Designing an antibody Fv against an SRPBCC family protein from Amycolatopsis

This site poses a problem of mixed chemistry. On one side, helices present aromatic, aliphatic and polar side chains; on the other, a glutamate-rich strand runs into a loop. An antibody Fv must fit both surfaces at once while compensating for the water it strips from them. All structures and binding outcomes here are computed predictions rather than measurements.

The target, an Amycolatopsis SRPBCC family protein: MTVDVRTEIVIGLPRDQVAGYTIDPTHAPGWYANIESVEWETPAPLAVGSRVAFVARFLGRRLAYTYEIADLVPGERLVMRTAQGPFPMETTYTFADHGPTATRVTLRNRGEPKGFAAVSGPLLAAAMRRANTKDLATLKALLERNRPA

The starting Fv: VH: DVQLQESGPSLVKPSQTLSLTCSVTGDSVSSKRWSWIRKFPGNRLEYMGYVDPSGSTLYNPSLKSRISITRDTSKNQYYLDLNSVTTEDTATYYCANGLLDYWGQGTLVTVSA VL: DIVLTQSPATLSVTPGNSVSLSCRASQSIYNDLHWYQQKSHESPRLLIKFAAKSVSGIPSRFSGSGSGTDFTLSINSVETEDFGMYFCQQSYNDLYTFGGGTKLEIK

The predicted pose of the binder on its target:
Amino acid sequence: MTVDVRTEIVIGLPRDQVAGYTIDPTHAPGWYANIESVEWETPAPLAVGSRVAFVARFLGRRLAYTYEIADLVPGERLVMRTAQGPFPMETTYTFADHGPTATRVTLRNRGEPKGFAAVSGPLLAAAMRRANTKDLATLKALLERNRPA
Amino acid sequence: DVQLQESGPSLVKPSQTLSLTCSVTGDSVSSKRWSWIRKFPGNRLEYMGYVDPSGSTLYNPSLKSRISITRDTSKNQYYLDLNSVTTEDTATYYCANGLLDYWGQGTLVTVSA
Amino acid sequence: DIVLTQSPATLSVTPGNSVSLSCRASQSIYNDLHWYQQKSHESPRLLIKFAAKSVSGIPSRFSGSGSGTDFTLSINSVETEDFGMYFCQQSYNDLYTFGGGTKLEIK
């Protein structure tokens, strides 16, 4: 089955601040409910070709996978794709100005999940959208609560 | 399940090099970041540093050029060398993974004349 | 270095009562704050990650809260097995630091 889920949120901070925090994948367990751990498999700093190991749990299933950075435009875009894992997936973040003091963050998850045989494609996509919407709200609250002085 | 086990001497004389081995089972030393931490008498924990998948290291500046963390991927082991020790280096030494969610048992190293 | 200040240094409690332990960071670390328990002669045990995220295998009586500079570990209805040392640790940067610890002891 194929999924292509897009979610977005406006965060009341300038783009470089929002992107700088969000692009570092090691922060992901702090704002994604379903990501248990993230660990570098290549040296920091983040670059195209960097590899990062993720452990997540979604709909009761534990998922361990390695993402490779496929594209990185600092302050604007990050694209990650599976290098190793149970099924192919791609995650894209984009960051755009929403006036001088706010940022529109778009999160796109697409791919071909497998091993959810009891769940239809549309139902799986709906569950992903609901989870990503909540996770973006957590990111917004975290960043806005910790606004630099 | 990841398991870590420290090994090495329990007594080291001042000015010598403290050398410890961490043996890792259930995960690969070559594919992840691995850490050394120590706990002083009085319960103060100090992060000493790590070695990463490329063999690159980060060291606590408080240890400066005295510390070396290396690995032998064929044995699935990594190592701590701490040069020119003093009695202030007496501590329990732990190996741990990069996320610090798996720790060894710890080994007490006493630095004494 | 990011300094983590834990208070109180010692906390005496009767089993069955609830307690809160404080950790304060010298600068904002977002929610990159983790809590550990260490009993005598044991290695540290991760209890809470990212300020409030549960860890598999940890009793639900342990919970965390806070972000930025002020963090709290709460233990609801303390059990006798909970006595020992508690440490906070930050991962905001790669040079991890620990708090000085809180000793939880029987009243």
């Amino acid at each position: 089955m194929t999924v292509d889920v897009r979610t977005e949120i406006v965060i009341g901070l300038p783009r470089d601040q929002v992107a700088g925090y969000t692009i570092d994948p090691t922060h992901a367990p702090g704002w994604y409910a379903n990501i248990e751990s993230v660990e570098w498999e290549t040296p920091a700093p983040l670059a195209v070709g960097s590899r990062v190991a993720f452990v997540a749990r979604f709909l009761g299933r534990r998922l361990a996978y390695t993402y490779e950075i496929a594209d990185l435009v600092p302050g604007e875009r990050l694209v990650m794709r599976t290098a190793q894992g149970p099924f192919p997936m791609e995650t894209t973040y984009t960051f755009a100005d929403h006036g001088p003091t706010a940022t529109r963050v778009t999160l796109r998850n697409r791919g071909e999940p497998k091993g959810f045989a009891a769940v239809s494609g549309p139902l799986l996509a709906a569950a992903m959208r609901r989870a990503n919407t909540k996770d973006l709200a957590t990111l917004k609250a975290l960043l806005e609560r910790n606004r630099p002085a | 399940d990841v398991q870590l086990q420290e090994s090495g001497p329990s007594l080291v004389k001042p000015s010598q090099t403290l050398s410890l081995t961490c043996s890792v089972t259930g995960d690969s030393v070559s594919s992840k970041r691995w850490s050394w931490i120590r706990k002083f008498p009085g319960n103060r924990l100090e992060y000493m540093g790590y070695v990463d998948p490329s063999g690159s290291t980060l060291y606590n500046p408080s240890l400066k050029s005295r510390i070396s963390i290396t690995r032998d991927t064929s044995k699935n082991q990594y190592y701590l060398d701490l040069n020119s020790v003093t009695t202030e280096d007496t501590a329990t030494y732990y190996c741990a993974n990069g996320l610090l969610d798996y720790w060894g048992q710890g080994t007490l190293v006493t630095v004494s004349a | 270095d990011i300094v983590l200040t834990q208070s109180p240094a010692t906390l005496s409690v009767t089993p069955g009562n609830s307690v809160s332990l404080s950790c304060r960071a010298s600068q904002s670390i977002y929610n990159d704050l983790h809590w550990y328990q260490q009993k005598s002669h044991e290695s540290p045990r991760l209890l809470i990650k990212f300020a409030a995220k549960s860890v598999s295998g940890i009793p639900s009586r342990f919970s965390g809260s806070g972000s930025g500079t002020d963090f709290t570990l709460s233990i609801n209805s303390v059990e006798t097995e909970d006595f020992g040392m508690y440490f906070c640790q930050q991962s905001y940067n790669d040079l991890y630091t620990f708090g000085g610890g809180t000793k939880l002891e029987i009243k």

Binder residues carry H: for the heavy chain or L: for the light chain, and target residues have no prefix. Numbering is sequential along each chain and follows no antibody scheme. Each candidate is made from, and compared with, the incumbent, the best design so far.

1. In the computational model, do H:p.Pro53Asn and H:p.Gly98Arg together tighten or loosen the complex? Result: They loosen it greatly, and the starting design remains the incumbent. In CDR-H2, H:Pro53 rests against Glu41, whereas asparagine only grazes Trp40, Glu41 and Thr42. In CDR-H3, the new arginine lies against Glu39, which glycine hardly reaches, and H:Leu99 moves from Glu39 to Ser37. Losing proline's rigidity or crowding CDR-H3 could be responsible, but the pair cannot be separated.

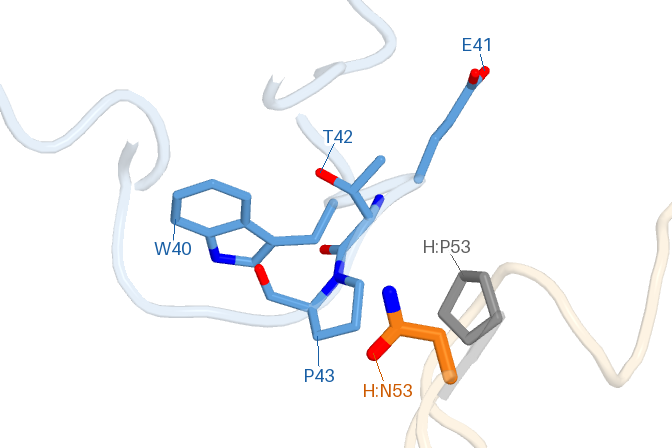
H:p.Pro53Asn beside Trp40, Glu41, Thr42 and Pro43, with the old side chain gray, the new one orange and target residues blue, as in all close-ups. In every panel, a dashed line is a polar contact in that particular model; the text follows the consensus of the predictions, so the two can differ.

2. What would you expect of L:p.Tyr30Ile? Result: Expect roughly unchanged binding, so the incumbent stays. This CDR-L1 tyrosine lies against Tyr21, Leu142, Leu143 and Asn146 on the target's helices. Isoleucine keeps all but Leu143, which suggests that nonpolar bulk can do the job without a ring or hydroxyl.

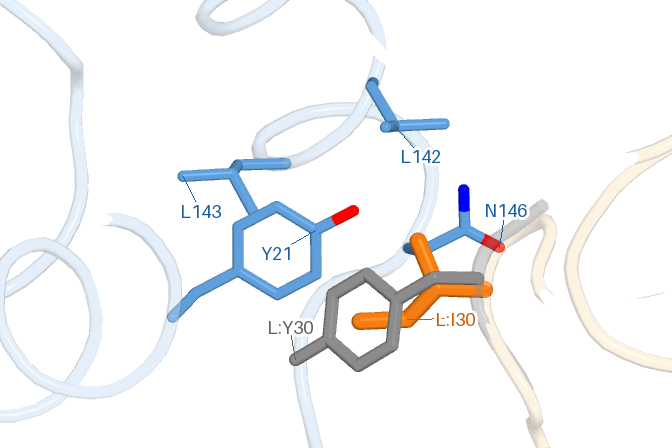
L:p.Tyr30Ile with Tyr21, Leu142, Leu143 and Asn146.

3. Is L:p.Lys53Met predicted to weaken or strengthen the binder's grip? Result: It weakens the predicted grip severely and is discarded. In CDR-L2, L:Lys53 hydrogen-bonds to the backbone of Pro29, Tyr32 and Ile35, where a helix gives way to a loop. With methionine, the model finds no dependable binding arrangement. Methionine has similar reach but no ammonium group, so the likely loss is a charged donor able to satisfy several carbonyl oxygens at once.

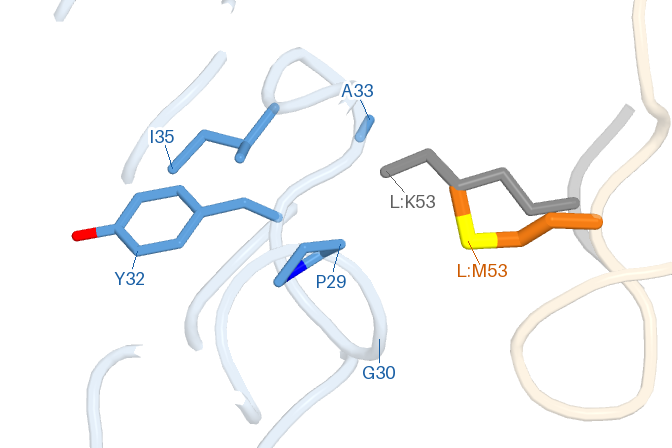
L:p.Lys53Met with Pro29, Gly30, Tyr32, Ala33 and Ile35.

4. How do H:p.Ser54Leu and L:p.Ser28Tyr alter modelled recognition of the target? Result: Recognition worsens sharply, and neither edit is kept. H:Ser54 in CDR-H2 sits against Pro43, while L:Ser28 in CDR-L1 hydrogen-bonds to Asn146. The candidate cannot be placed reliably, so its contacts are unknown. Both edits put a large side chain where a small one meets the target, and either might crowd the interface.

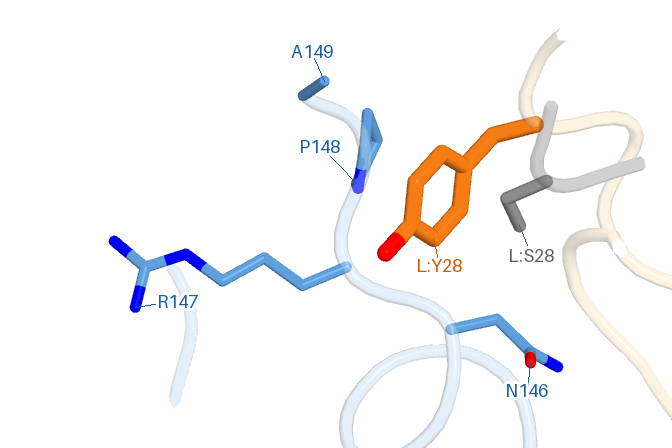
L:p.Ser28Tyr near Asn146, Arg147, Pro148 and Ala149.

5. Does the variant with H:p.Ser54Thr and L:p.Phe50Leu lose predicted affinity? Result: Yes, a great deal, and the incumbent stands. Originally, H:Ser54 touches Pro43 and the CDR-L2 ring of L:Phe50 covers Pro29 and Gly30; afterwards, the docking is uncertain. A flat ring plausibly suits the shallow proline-glycine surface better than leucine does, but threonine's added branch could equally be the cause.

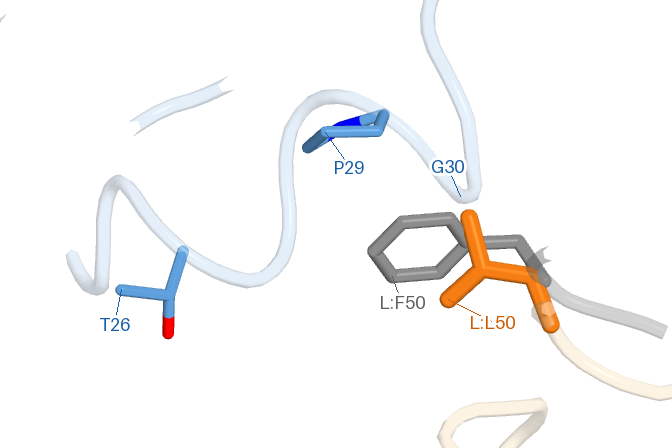
L:p.Phe50Leu with Thr26, Pro29 and Gly30.

6. Is the L:p.Lys53Tyr variant a weaker or stronger partner in the model? Result: Much weaker, it appears, and it is set aside. Lysine's bonds to the backbone of Pro29, Tyr32 and Ile35 give way to a complex with no settled orientation. Tyrosine can donate a hydrogen bond, but a neutral hydroxyl on a rigid ring is probably a poor substitute for an ammonium group on a flexible chain.

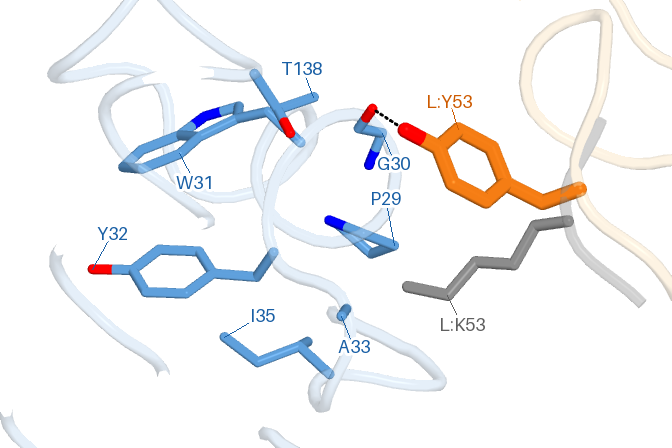
L:p.Lys53Tyr amid Pro29, Gly30, Trp31, Tyr32, Ala33, Ile35 and Thr138.

7. Do H:p.Leu58Phe and H:p.Leu99Asn tighten or loosen the computed complex? Result: They tighten it, and both enter the incumbent. Position H:58, in CDR-H2, makes no lasting target contact with either side chain. In CDR-H3, leucine's packing against Glu39 is replaced by an asparagine hydrogen bond to the backbone of Val38. H:Lys32 also gains contact with Glu41, and H:Pro53 with Thr42, although H:Asp27 now lies near the similarly charged Glu39. An amide plausibly suits this polar strand, but neither edit is tried alone, so the credit belongs to the pair.

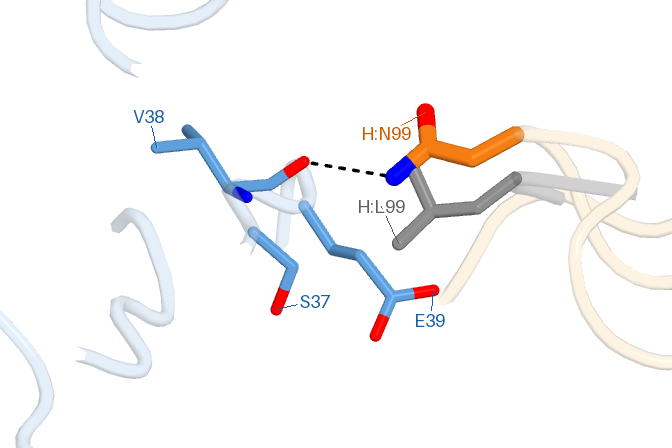
H:p.Leu99Asn beside Ser37, Val38 and Glu39.

8. What would you expect if H:p.Ser54Gly were applied? Result: Expect stronger binding, and the edit is carried forward. Serine touches Pro43, whereas glycine has no persistent target contact, so no new interaction explains the gain. Glycine may relieve crowding or let CDR-H2 turn more comfortably. That would fit the poor predictions with leucine and threonine here, although each comes with a second edit.

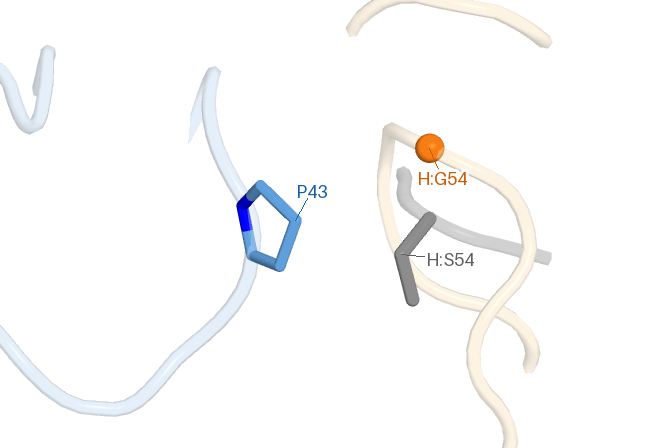
H:p.Ser54Gly next to Pro43.

9. Does L:p.Asp32Leu weaken or strengthen the modelled grip? Result: It strengthens it, and this candidate becomes the incumbent. The CDR-L1 aspartate only brushes His27, while leucine settles against both Tyr21 and His27. Framework residue L:Ser67 also picks up a hydrogen bond to Asn146. Leucine probably helps by covering the two rings without the cost of partly burying a carboxylate.

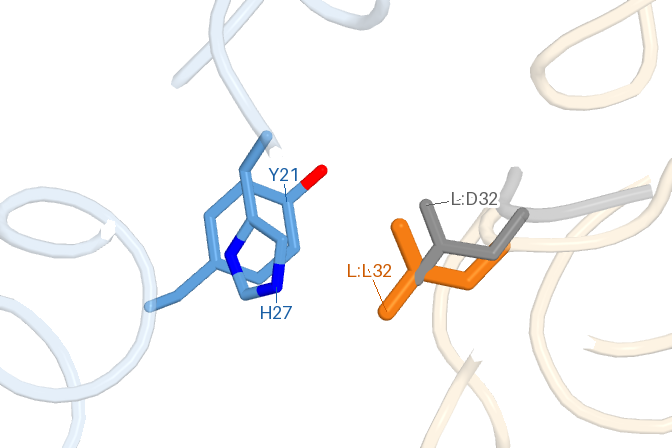
L:p.Asp32Leu with Tyr21 and His27.

10. How do H:p.Ser31Gly and H:p.Asp52Asn alter predicted recognition? Result: Recognition worsens, and both are dropped. Position H:31, in CDR-H1, skims Trp40 and Glu41 either way. In CDR-H2, asparagine keeps aspartate's contact with Pro43 but loses its hydrogen bond to the backbone of Ala44. H:Lys32 switches its salt bridge from Glu41 to Glu39, H:Arg33 meets Trp40, and H:Asn97 bonds to Glu39. These gains apparently fail to repay the lost hold on the target's loop, though neither edit is isolated.

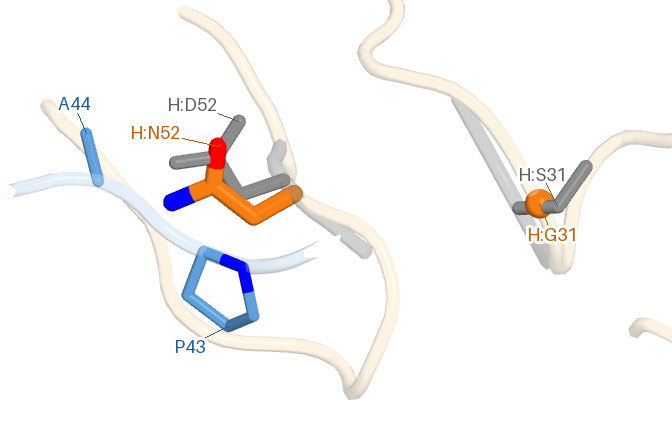
H:p.Asp52Asn and H:p.Ser31Gly, shown with Pro43 and Ala44.

11. Does the L:p.Tyr30His variant lose affinity in the model? Result: Yes, the predicted loss is large, and tyrosine stays. In the incumbent, it nestles against Tyr21, Leu143 and Asn146; histidine finds no stable contact. The binder shifts, H:Lys32 loses its packing and salt bridge with Glu41, and L:Lys53 no longer leans on Pro29. Given that isoleucine is tolerated, histidine is probably too polar for this patch.

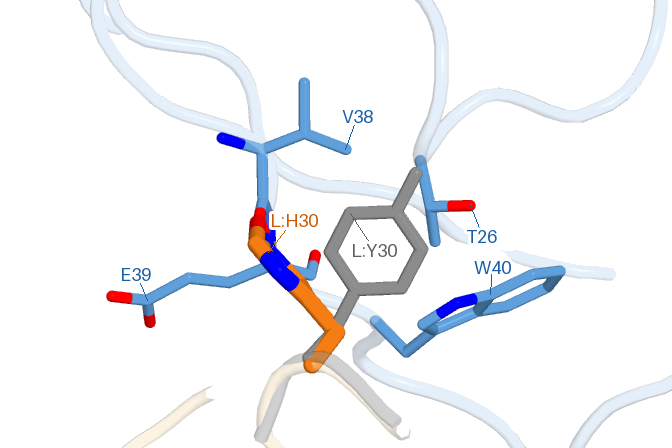
L:p.Tyr30His with Thr26, Val38, Glu39 and Trp40, the incumbent superimposed on the candidate's pose.

12. Is the L:p.Ser28Thr variant predicted to be a weaker or stronger partner? Result: Apparently neither, so serine is retained. In the incumbent, serine makes only glancing contact with Asn146, whereas threonine hydrogen-bonds to it. A bond at the edge of an interface may merely replace one to water, which would explain the lack of a clear benefit.

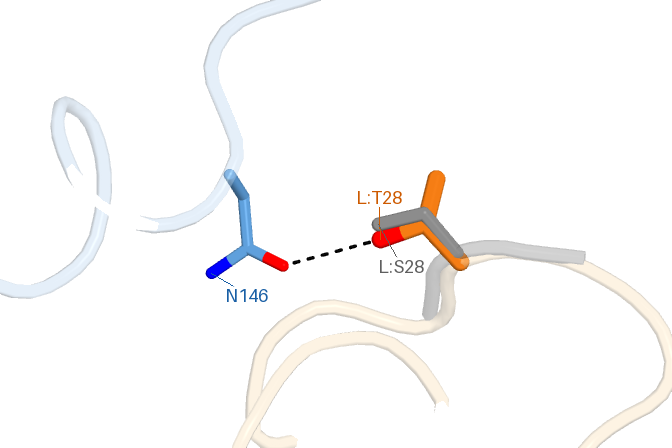
L:p.Ser28Thr beside Asn146.

13. Applied to the present incumbent, does L:p.Lys53Tyr tighten or loosen the computed complex? Result: It loosens it drastically and is rejected again. The lysine now bonds to the backbone of Pro29, Tyr32, Ala33 and Ile35 and also rests on Pro29. Tyrosine once more leaves the binder without a credible placement, suggesting that gains elsewhere cannot replace this anchor.

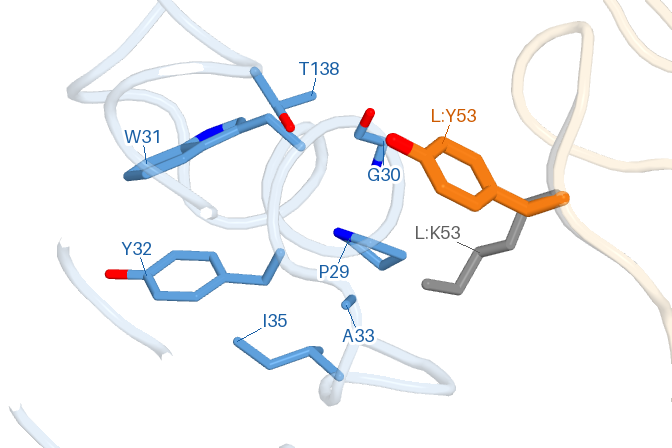
L:p.Lys53Tyr with Pro29, Gly30, Trp31, Tyr32, Ala33, Ile35 and Thr138, the candidate superimposed on the incumbent's pose.

14. What would you expect from H:p.Pro53Lys together with L:p.Lys49His? Result: Expect much weaker binding; the incumbent is unchanged. The new lysine keeps proline's contacts with Glu41 and Thr42 and forms a salt bridge to Glu41. However, H:Lys32 loses its own packing and bridge there, so one ion pair simply replaces another. In the light-chain framework, L:Lys49 bonds to the backbone of Glu36, which the shorter histidine scarcely reaches. H:Asp27 is no longer close to Glu39, but any relief seems insufficient. Either edit could account for the decline.

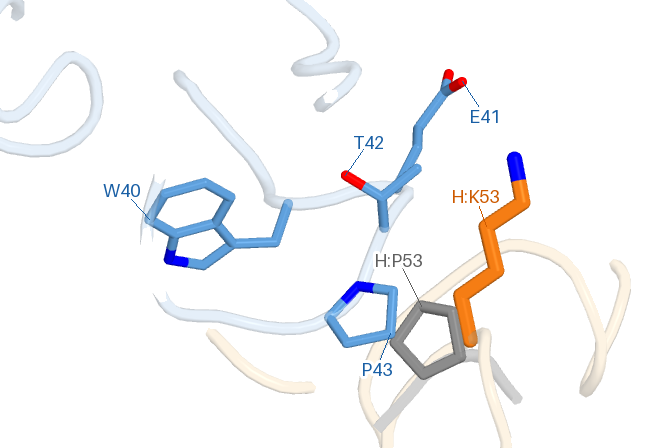
H:p.Pro53Lys beside Trp40, Glu41, Thr42 and Pro43.

15. Is L:p.Leu32Phe computed to weaken or strengthen the grip? Result: It weakens the computed grip greatly, and leucine remains. Both side chains lie against Tyr21 and His27, but across the interface H:Asp52 loses its bond to the backbone of Ala44. The local contacts do not explain so large a drop. Perhaps the bigger, stiffer ring disturbs the seating of the whole Fv.

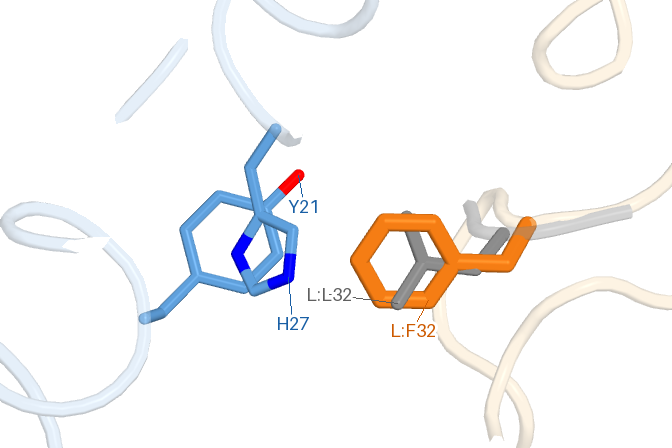
L:p.Leu32Phe with Tyr21 and His27.

16. How do H:p.Ser31Thr and L:p.Tyr30Gln alter recognition in the model? Result: Recognition worsens steeply, and neither is adopted. H:Ser31 has only marginal contact with Trp40 and Glu41, while L:Tyr30 covers Tyr21, Leu143 and Asn146. The candidate yields no trustworthy arrangement to inspect. Polar glutamine is the likelier cause, by analogy with histidine, but a contribution from threonine cannot be excluded.

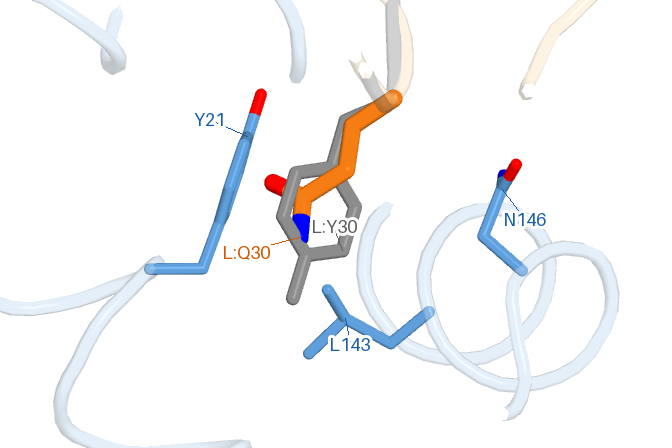
L:p.Tyr30Gln with Tyr21, Leu143 and Asn146, the candidate superimposed on the incumbent's pose.

17. Does L:p.Tyr30Ile, made in the present incumbent, lose predicted affinity? Result: No, predicted affinity is about preserved, and the incumbent keeps its place. Isoleucine touches Tyr21 and Leu142 instead of tyrosine's Tyr21, Leu143 and Asn146. The exact footprint seems to matter less than keeping a hydrophobic side chain against these helices.

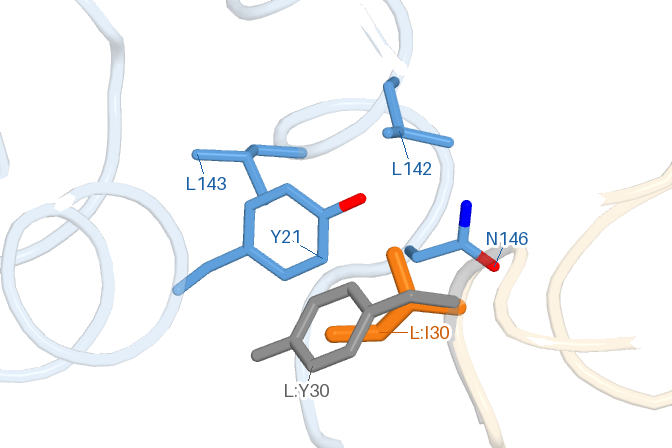
L:p.Tyr30Ile with Tyr21, Leu142, Leu143 and Asn146.

The best design overall is candidate 9, which carries H:p.Ser54Gly, H:p.Leu58Phe, H:p.Leu99Asn and L:p.Asp32Leu. It is predicted to bind far better than the starting Fv, and its interface is modelled with confidence.

Its sequence: VH: DVQLQESGPSLVKPSQTLSLTCSVTGDSVSSKRWSWIRKFPGNRLEYMGYVDPGGSTFYNPSLKSRISITRDTSKNQYYLDLNSVTTEDTATYYCANGNLDYWGQGTLVTVSA VL: DIVLTQSPATLSVTPGNSVSLSCRASQSIYNLLHWYQQKSHESPRLLIKFAAKSVSGIPSRFSGSGSGTDFTLSINSVETEDFGMYFCQQSYNDLYTFGGGTKLEIK

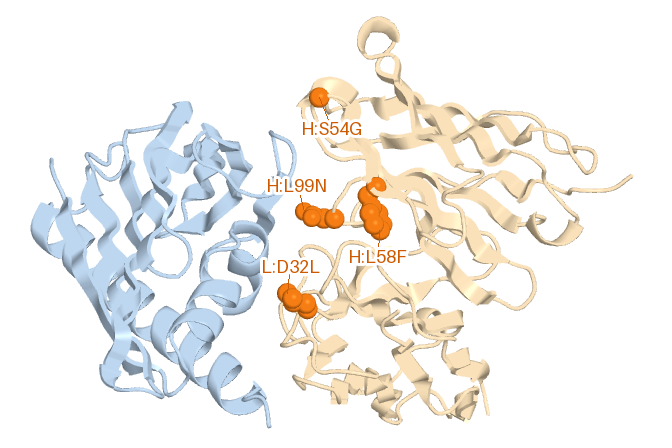
The whole final complex, with the target pale blue, the binder pale orange and the side chains that differ from the start as orange spheres.

What, then, does this target want? On the light chain, the predictions favor lysine at L:53 to engage the backbone of Pro29, Tyr32, Ala33 and Ile35. They favor hydrophobic cover around Tyr21, from tyrosine or isoleucine at L:30 and leucine at L:32. Serine and threonine serve about equally at L:28. L:Phe50 over His27, Pro29 and Gly30, and L:Lys49 at the Glu36 backbone, look worth keeping, though each is changed only within a pair. L:Asn31 bonds to Tyr21 and Gly30, and L:Ser67 and L:Gly68 to Asn146, but their importance is untested.

On the heavy chain, the predictions favor glycine at H:54 and, together with H:Phe58, asparagine at H:99 to meet the Val38 backbone. The favored arrangement also holds the target's loop through the H:Lys32 salt bridge to Glu41, H:Pro53 against Glu41 and Thr42, and the H:Asp52 bond to Ala44.

The predictions argue against methionine or tyrosine at L:53, histidine and probably glutamine at L:30, and aspartate or phenylalanine at L:32. Less certainly, they discourage enlarging H:54 or replacing H:Pro53. They also give little reason to pursue a new salt bridge to the target's glutamates at the expense of the contacts already in place.